The binder covers a mostly helical face of an HPt domain-containing protein from Rhodobacterales, where hydrophobic side chains lie among many glutamates. It is a nanobody (VHH) of 123 residues, numbered sequentially rather than by an antibody scheme. All structures and binding outcomes here are computed predictions, and none has been measured.

Target sequence: MSDPTIQITARNSALVDTTAVMGLERSLGTVRCREYVEETIFQITEKLAKLEGALGREDLKSAHDYTVSLIGLSARIGLIRMGMVASDLIEVLGQEDLTAAHAVGSRLIRLGEESLFSLVRLGGDGV

Starting nanobody: EVQLVESGGGLVQPGRSLTLSCAASGFISDRDFMGWYRQAPGKQRELVAAIINGLTLYADSVKGRFTISRDNAKNSIYLQMNSLRPEDTALYYCAKARRRGGVLSFDSDLLYWGQGTQVTVSS

Predicted complex (target, then binder):
Amino acid sequence: MSDPTIQITARNSALVDTTAVMGLERSLGTVRCREYVEETIFQITEKLAKLEGALGREDLKSAHDYTVSLIGLSARIGLIRMGMVASDLIEVLGQEDLTAAHAVGSRLIRLGEESLFSLVRLGGDGV
Amino acid sequence: EVQLVESGGGLVQPGRSLTLSCAASGFISDRDFMGWYRQAPGKQRELVAAIINGLTLYADSVKGRFTISRDNAKNSIYLQMNSLRPEDTALYYCAKARRRGGVLSFDSDLLYWGQGTQVTVSS
């Protein structure tokens, strides 16, 4: 039976690959899986905030490093679309195209927020 | 252990603004998930806005109209609600994630809740 975290994820599956989270649950057990996902979400929030700051001050090297971290973090819990947009940002940062970096960076941050909202959102029945 | 007290609700006309406040009796920090939920009559409780580590998250229905903020020195979060609509009528709850072995939980069973403050938007 799904726990509340997995249930929330299933309702928003376009943003989250539920098979990745289910695989984690099978290998770690429900409690350890929940802890892993929650810690990963916290690390994502840290990196999104830092990325936003780096882009705002046009620090492309720091933006690159935070984006690399986001690729790894999103892969851990199946945030496929977030990972794809993060890879696009890496490409754009490598070209040092500041206008494109702001545009793709803004898209990544918005997608990250949507993905995290989907994971945090409560199912109404359990409250 | 942690108590949350909401305030600032009331009866307002459509198009007007309100600010909700939530004071926590316990220690809060940037690492803490905190958020605002609402429950309209006959509906399920839904997440409206959340803040974690400075990142703000919003339901689509309130984006551009509502702003969540945190003041760690006052152990408080706020919800600025602009351009209020009748469908925003609900009991608004403040929530904070419990820590479990140093890990945040986003499960509703693992949240601290306040008592709620009523917001009614009506002519």

At the start, the binder's CDR2 lies against target F42, T45, E46, E113, L116 and F117. CDR3 reaches target residues including R34, E38, I41 and V120, while CDR1 and the framework add further contacts.

The first design changes N to L at position 53, in CDR2, and its predicted binding is far worse than that of the starting nanobody. Binder N53 rests against target F42 and E46, whereas the leucine variant cannot be placed reliably. A bulkier, nonpolar side chain may sit poorly beside the glutamate. The starting sequence remains the working design.

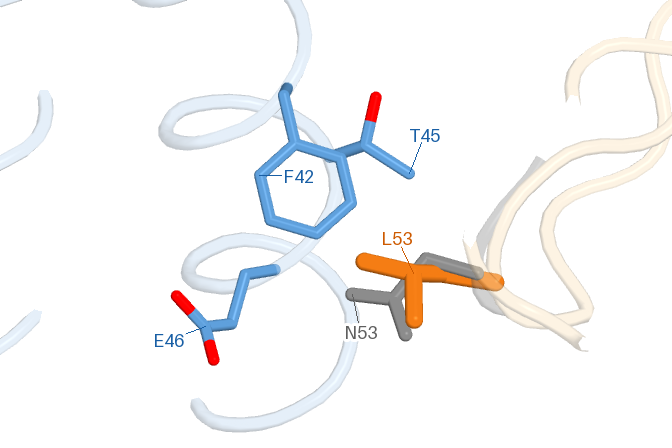
N to L at binder position 53, with the old side chain in gray, the new one in orange, and target F42, T45 and E46 in blue. In every panel, a dashed line is a polar contact in that particular model; the text counts only contacts that most of the models share.

Under L to H at position 57, also in CDR2, predicted affinity goes down. Binder L57 nestles against target E113, L116 and F117. With histidine the binding geometry is uncertain, but a polar ring is plausibly a poorer partner for this largely hydrophobic patch.

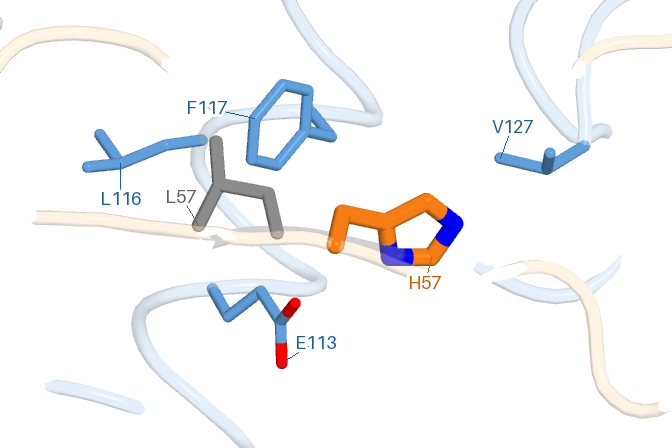
L to H at binder position 57, with target E113, L116, F117 and V127.

With L to F at position 57, the modelled complex is likely looser than with the working design. No dependable arrangement emerges to show what becomes of leucine's contacts. Phenylalanine is hydrophobic too, which suggests that size and shape also matter beside target L116 and F117.

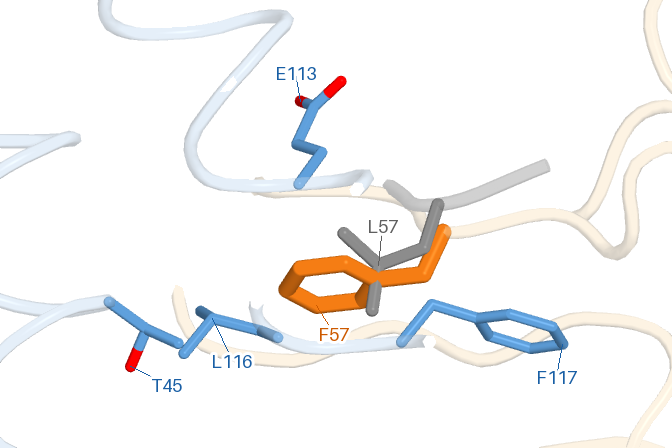
L to F at binder position 57, with target T45, E113, L116 and F117.

After N to R at position 53, the binder is predicted to hold the target far more loosely than the working design does. Arginine could in principle pair with target E46, which the asparagine touches, yet the variant finds no convincing placement. The long side chain may simply not fit.

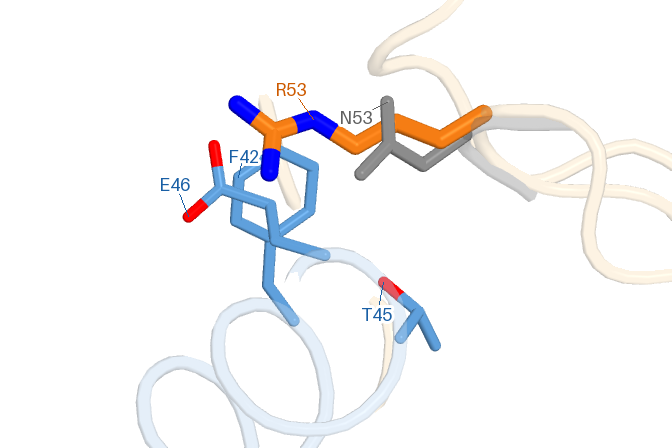
N to R at binder position 53, laid onto the earlier design's pose, with target F42, T45 and E46.

Changing N to Q at position 53 leaves a much weaker predicted binder, again without a trustworthy pose. Glutamine keeps the amide and adds only a methylene group. Since leucine, arginine and glutamine are all larger than asparagine, limited room near target F42 and E46 would account for all three results.

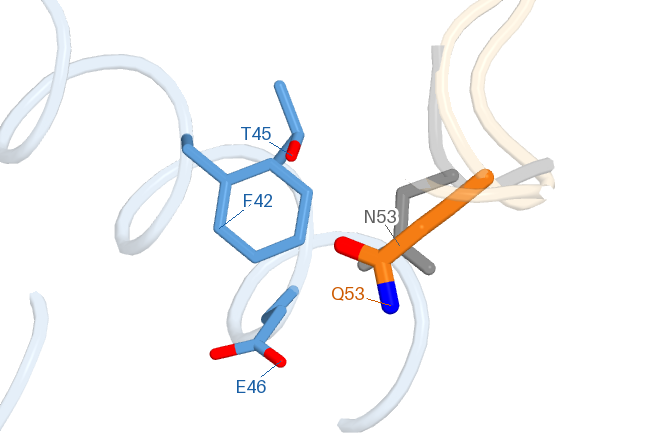
N to Q at binder position 53, laid onto the earlier design's pose, with target F42, T45 and E46.

L to N at position 57 is worth a look, because it greatly impairs computed binding. The new contacts cannot be read with confidence, but a small polar amide probably covers target L116 and F117 poorly. Leucine seems to offer both the shape and the hydrophobicity for this site, and the working design is still unchanged.

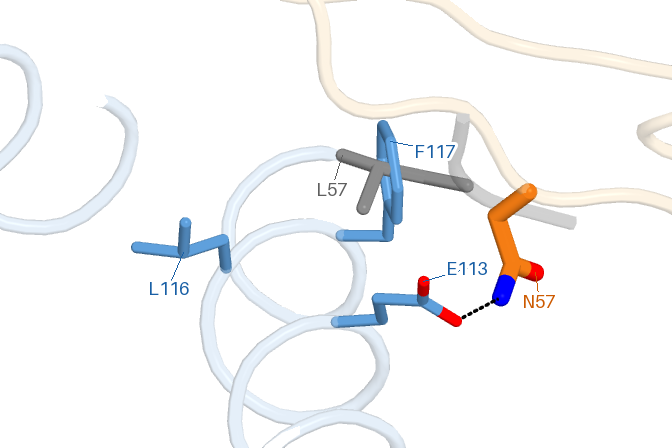
L to N at binder position 57, with target E113, L116 and F117.

Predicted binding after T to K at position 56, in CDR2, is better than that of the working design. The threonine only grazes target E113, and the lysine makes no lasting contact. The binder shifts on the target, and its L110 now meets target R34. Added positive charge may suit this acidic surface, but the contacts at position 56 do not explain the gain. K56 is carried forward.

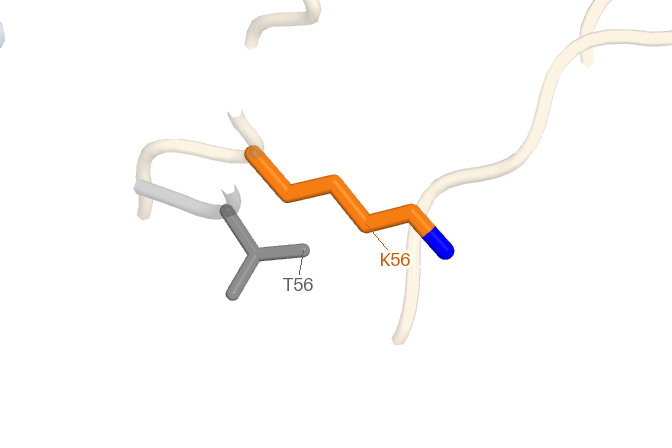
T to K at binder position 56, with no target residue near enough to be drawn.

Under G to P at position 101, in CDR3, computed affinity falls. The glycine backbone forms a hydrogen bond to target E38, while proline has no stable contact, perhaps because it lacks a backbone NH and restricts the loop. Binder Q44 picks up target G126, but binder L104 loses target V37 and binder L110 loses target R34. Glycine stays.

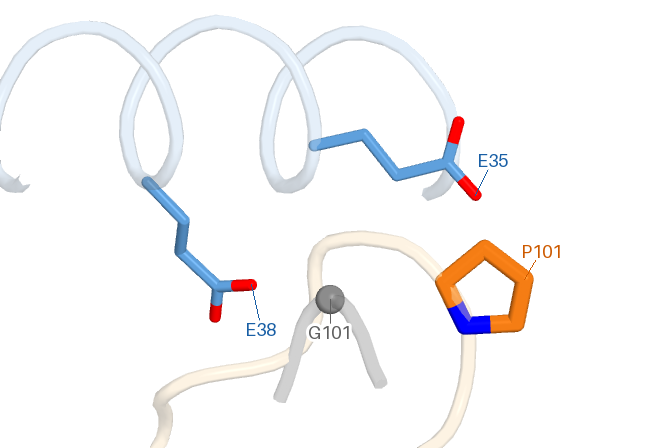
G to P at binder position 101, with target E35 and E38.

The complex bearing D to Y at position 107, in CDR3, is predicted to be looser than with the working design. Binder D107 began with a salt bridge to target R34, but in the shifted pose it has no regular partner. Tyrosine reaches target I6 and R34, so the contacts do not explain the loss. The change is dropped.

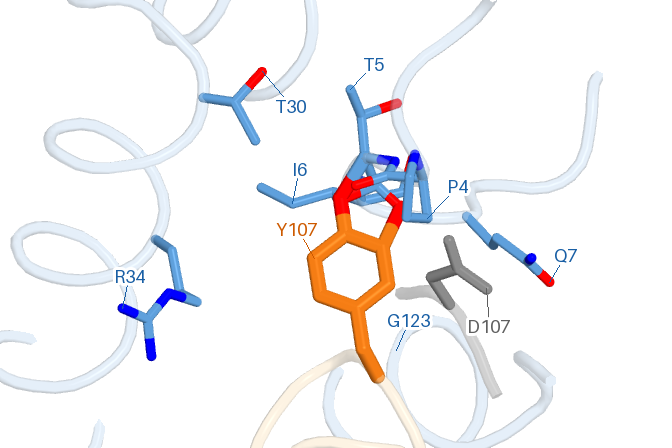
D to Y at binder position 107, with nearby target residues including P4, I6 and R34.

After V to F at position 103, in CDR3, the binder is expected to grip the target more tightly. Valine touches target E38 and I41, and phenylalanine keeps both while extending to V120. The larger ring probably fills more of the hydrophobic space between these helical segments. F103 joins the working design.

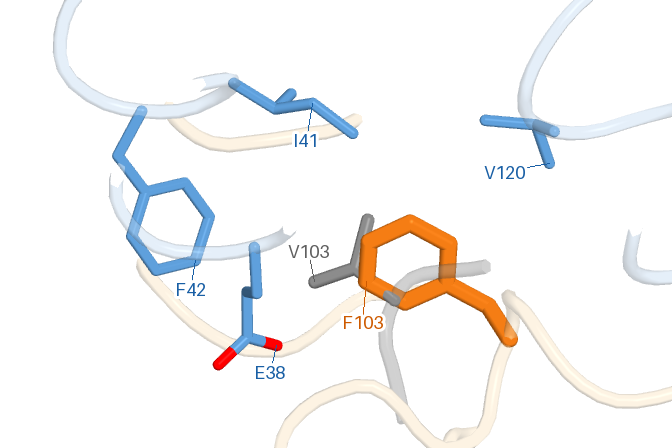
V to F at binder position 103, with target E38, I41, F42 and V120.

Changing L to R at position 55, in CDR2, gives a stronger predicted binder. Arginine preserves leucine's contacts with target T45 and E113 and adds salt bridges to target E52 and E113. Its aliphatic stem appears to stand in for leucine while its charged tip engages the glutamates. R55 is kept.

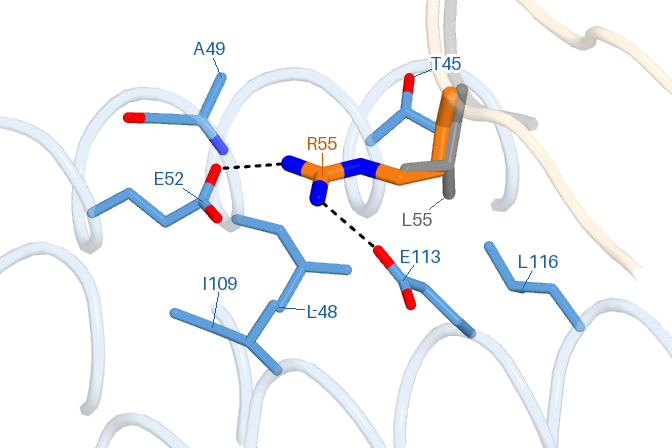
L to R at binder position 55, with target residues including T45, E52 and E113.

F to H at position 106, in CDR3, is worth a look, because it leaves modelled binding about where it was. In the working design, phenylalanine lies against G124 and V127 at the target's C-terminal end. Histidine touches target D125 instead, and binder L104 gains target E38. The exchange seems to balance out, and F106 is retained.

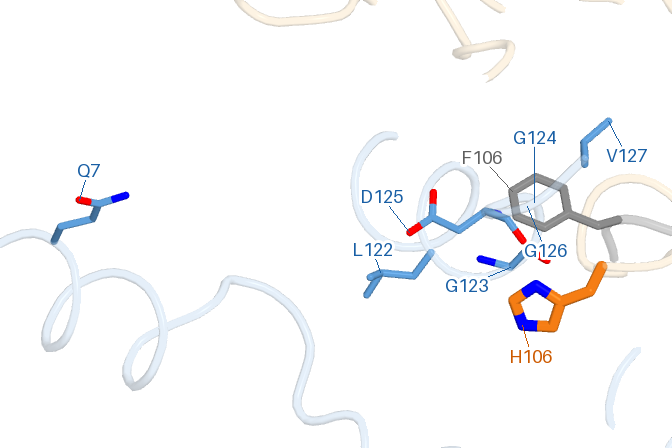
F to H at binder position 106, with target residues including G124, D125 and V127.

Computed binding after G to Y at position 101 is on par with that of the working design. Tyrosine gives up glycine's backbone hydrogen bond to target E38, but lies along target E38, E39 and F42 and hydrogen bonds to E39. The backbones of binder G102 and F103 now bond to target E38, a compensation absent with proline.

Meanwhile, binder R100 trades target E35 for F42, and binder R31 loses both its salt bridge to target E39 and its contact with F42. Gains and losses apparently cancel, so the working design keeps glycine.

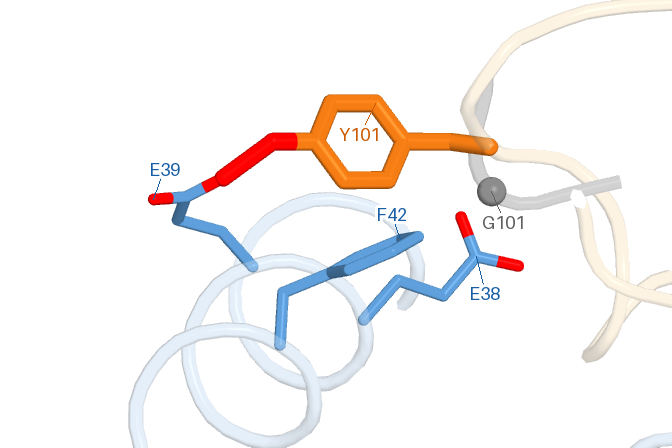
G to Y at binder position 101, with the old binder laid onto the new pose beside target E38, E39 and F42.

Under R to I at position 55, predicted affinity drops. Isoleucine still touches target T45, but the contact with E113 and the salt bridges to E52 and E113 are gone. Binder I52 also loses target I41. Arginine outperforms both leucine and isoleucine, which points to charge and reach as the useful properties, and it stays.

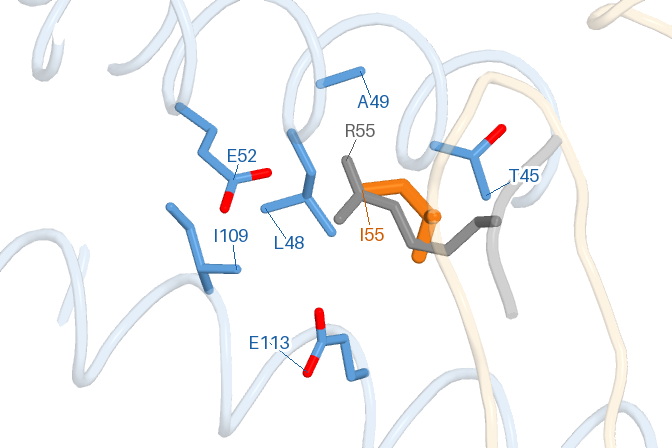
R to I at binder position 55, with target residues including T45, E52 and E113.

With F to R at position 106, the modelled complex is likely tighter than with the working design. In place of phenylalanine's contacts with target G124 and V127, arginine rests on target D125 and hydrogen bonds to its backbone. Binder Y37 gains target V127, and binder L104 gains target E38 and I41. Histidine also reaches D125 without benefit, so the hydrogen bond, the positive charge or the added packing nearby may make the difference. R106 is adopted.

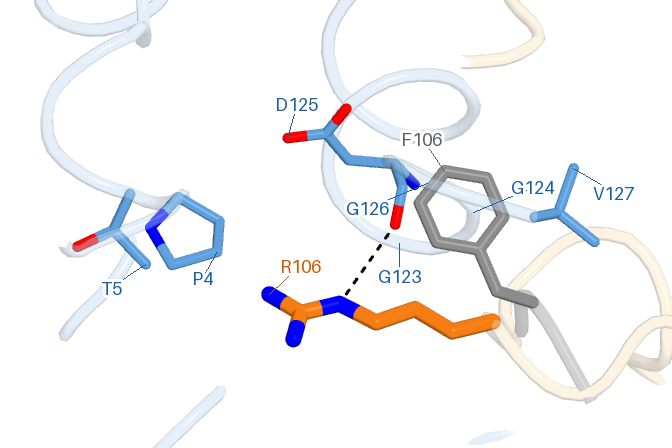
F to R at binder position 106, with target residues including G124, D125 and V127.

The best design combines L to R at position 55, T to K at position 56, V to F at position 103 and F to R at position 106. It is predicted to bind far better than the starting nanobody, and its interface is modelled with confidence.

Final sequence: EVQLVESGGGLVQPGRSLTLSCAASGFISDRDFMGWYRQAPGKQRELVAAIINGRKLYADSVKGRFTISRDNAKNSIYLQMNSLRPEDTALYYCAKARRRGGFLSRDSDLLYWGQGTQVTVSS

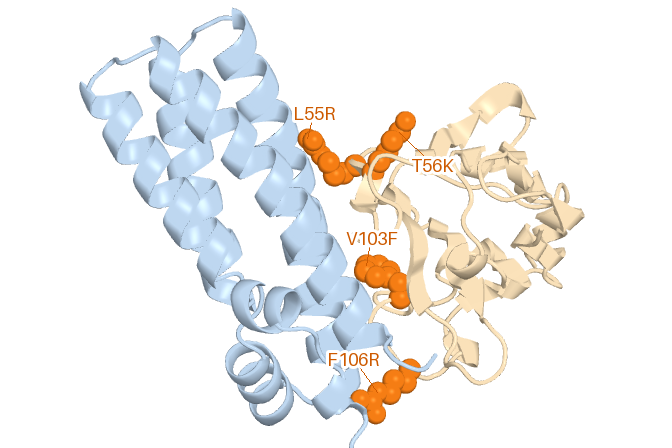
The whole final complex, with the target in pale blue, the binder in pale orange and the side chains that differ from the start as orange spheres.

The predictions favor a binder with a hydrophobic center and positive charge around it. Binder F103 and L104 cover target I41 and V120, with an aromatic ring preferred to valine at position 103, while leucine at binder position 57 suits target L116 and F117. Around them, arginine is favored at binder position 55 for target E52 and E113, and at position 106 for target D125. Lysine is favored at binder position 56 despite having no steady partner. Binder R31, K63 and R100 form further salt bridges, and framework residues meet the target's tail, although none of these positions is varied here.

The predictions also favor keeping the small asparagine at binder position 53, which hydrogen bonds to target T45 in the final model, and a CDR3 backbone able to bond to target E38. In the binder, they argue against larger side chains at 53, polar or aromatic replacements at 57, purely aliphatic residues at 55, proline at 101 and tyrosine at 107.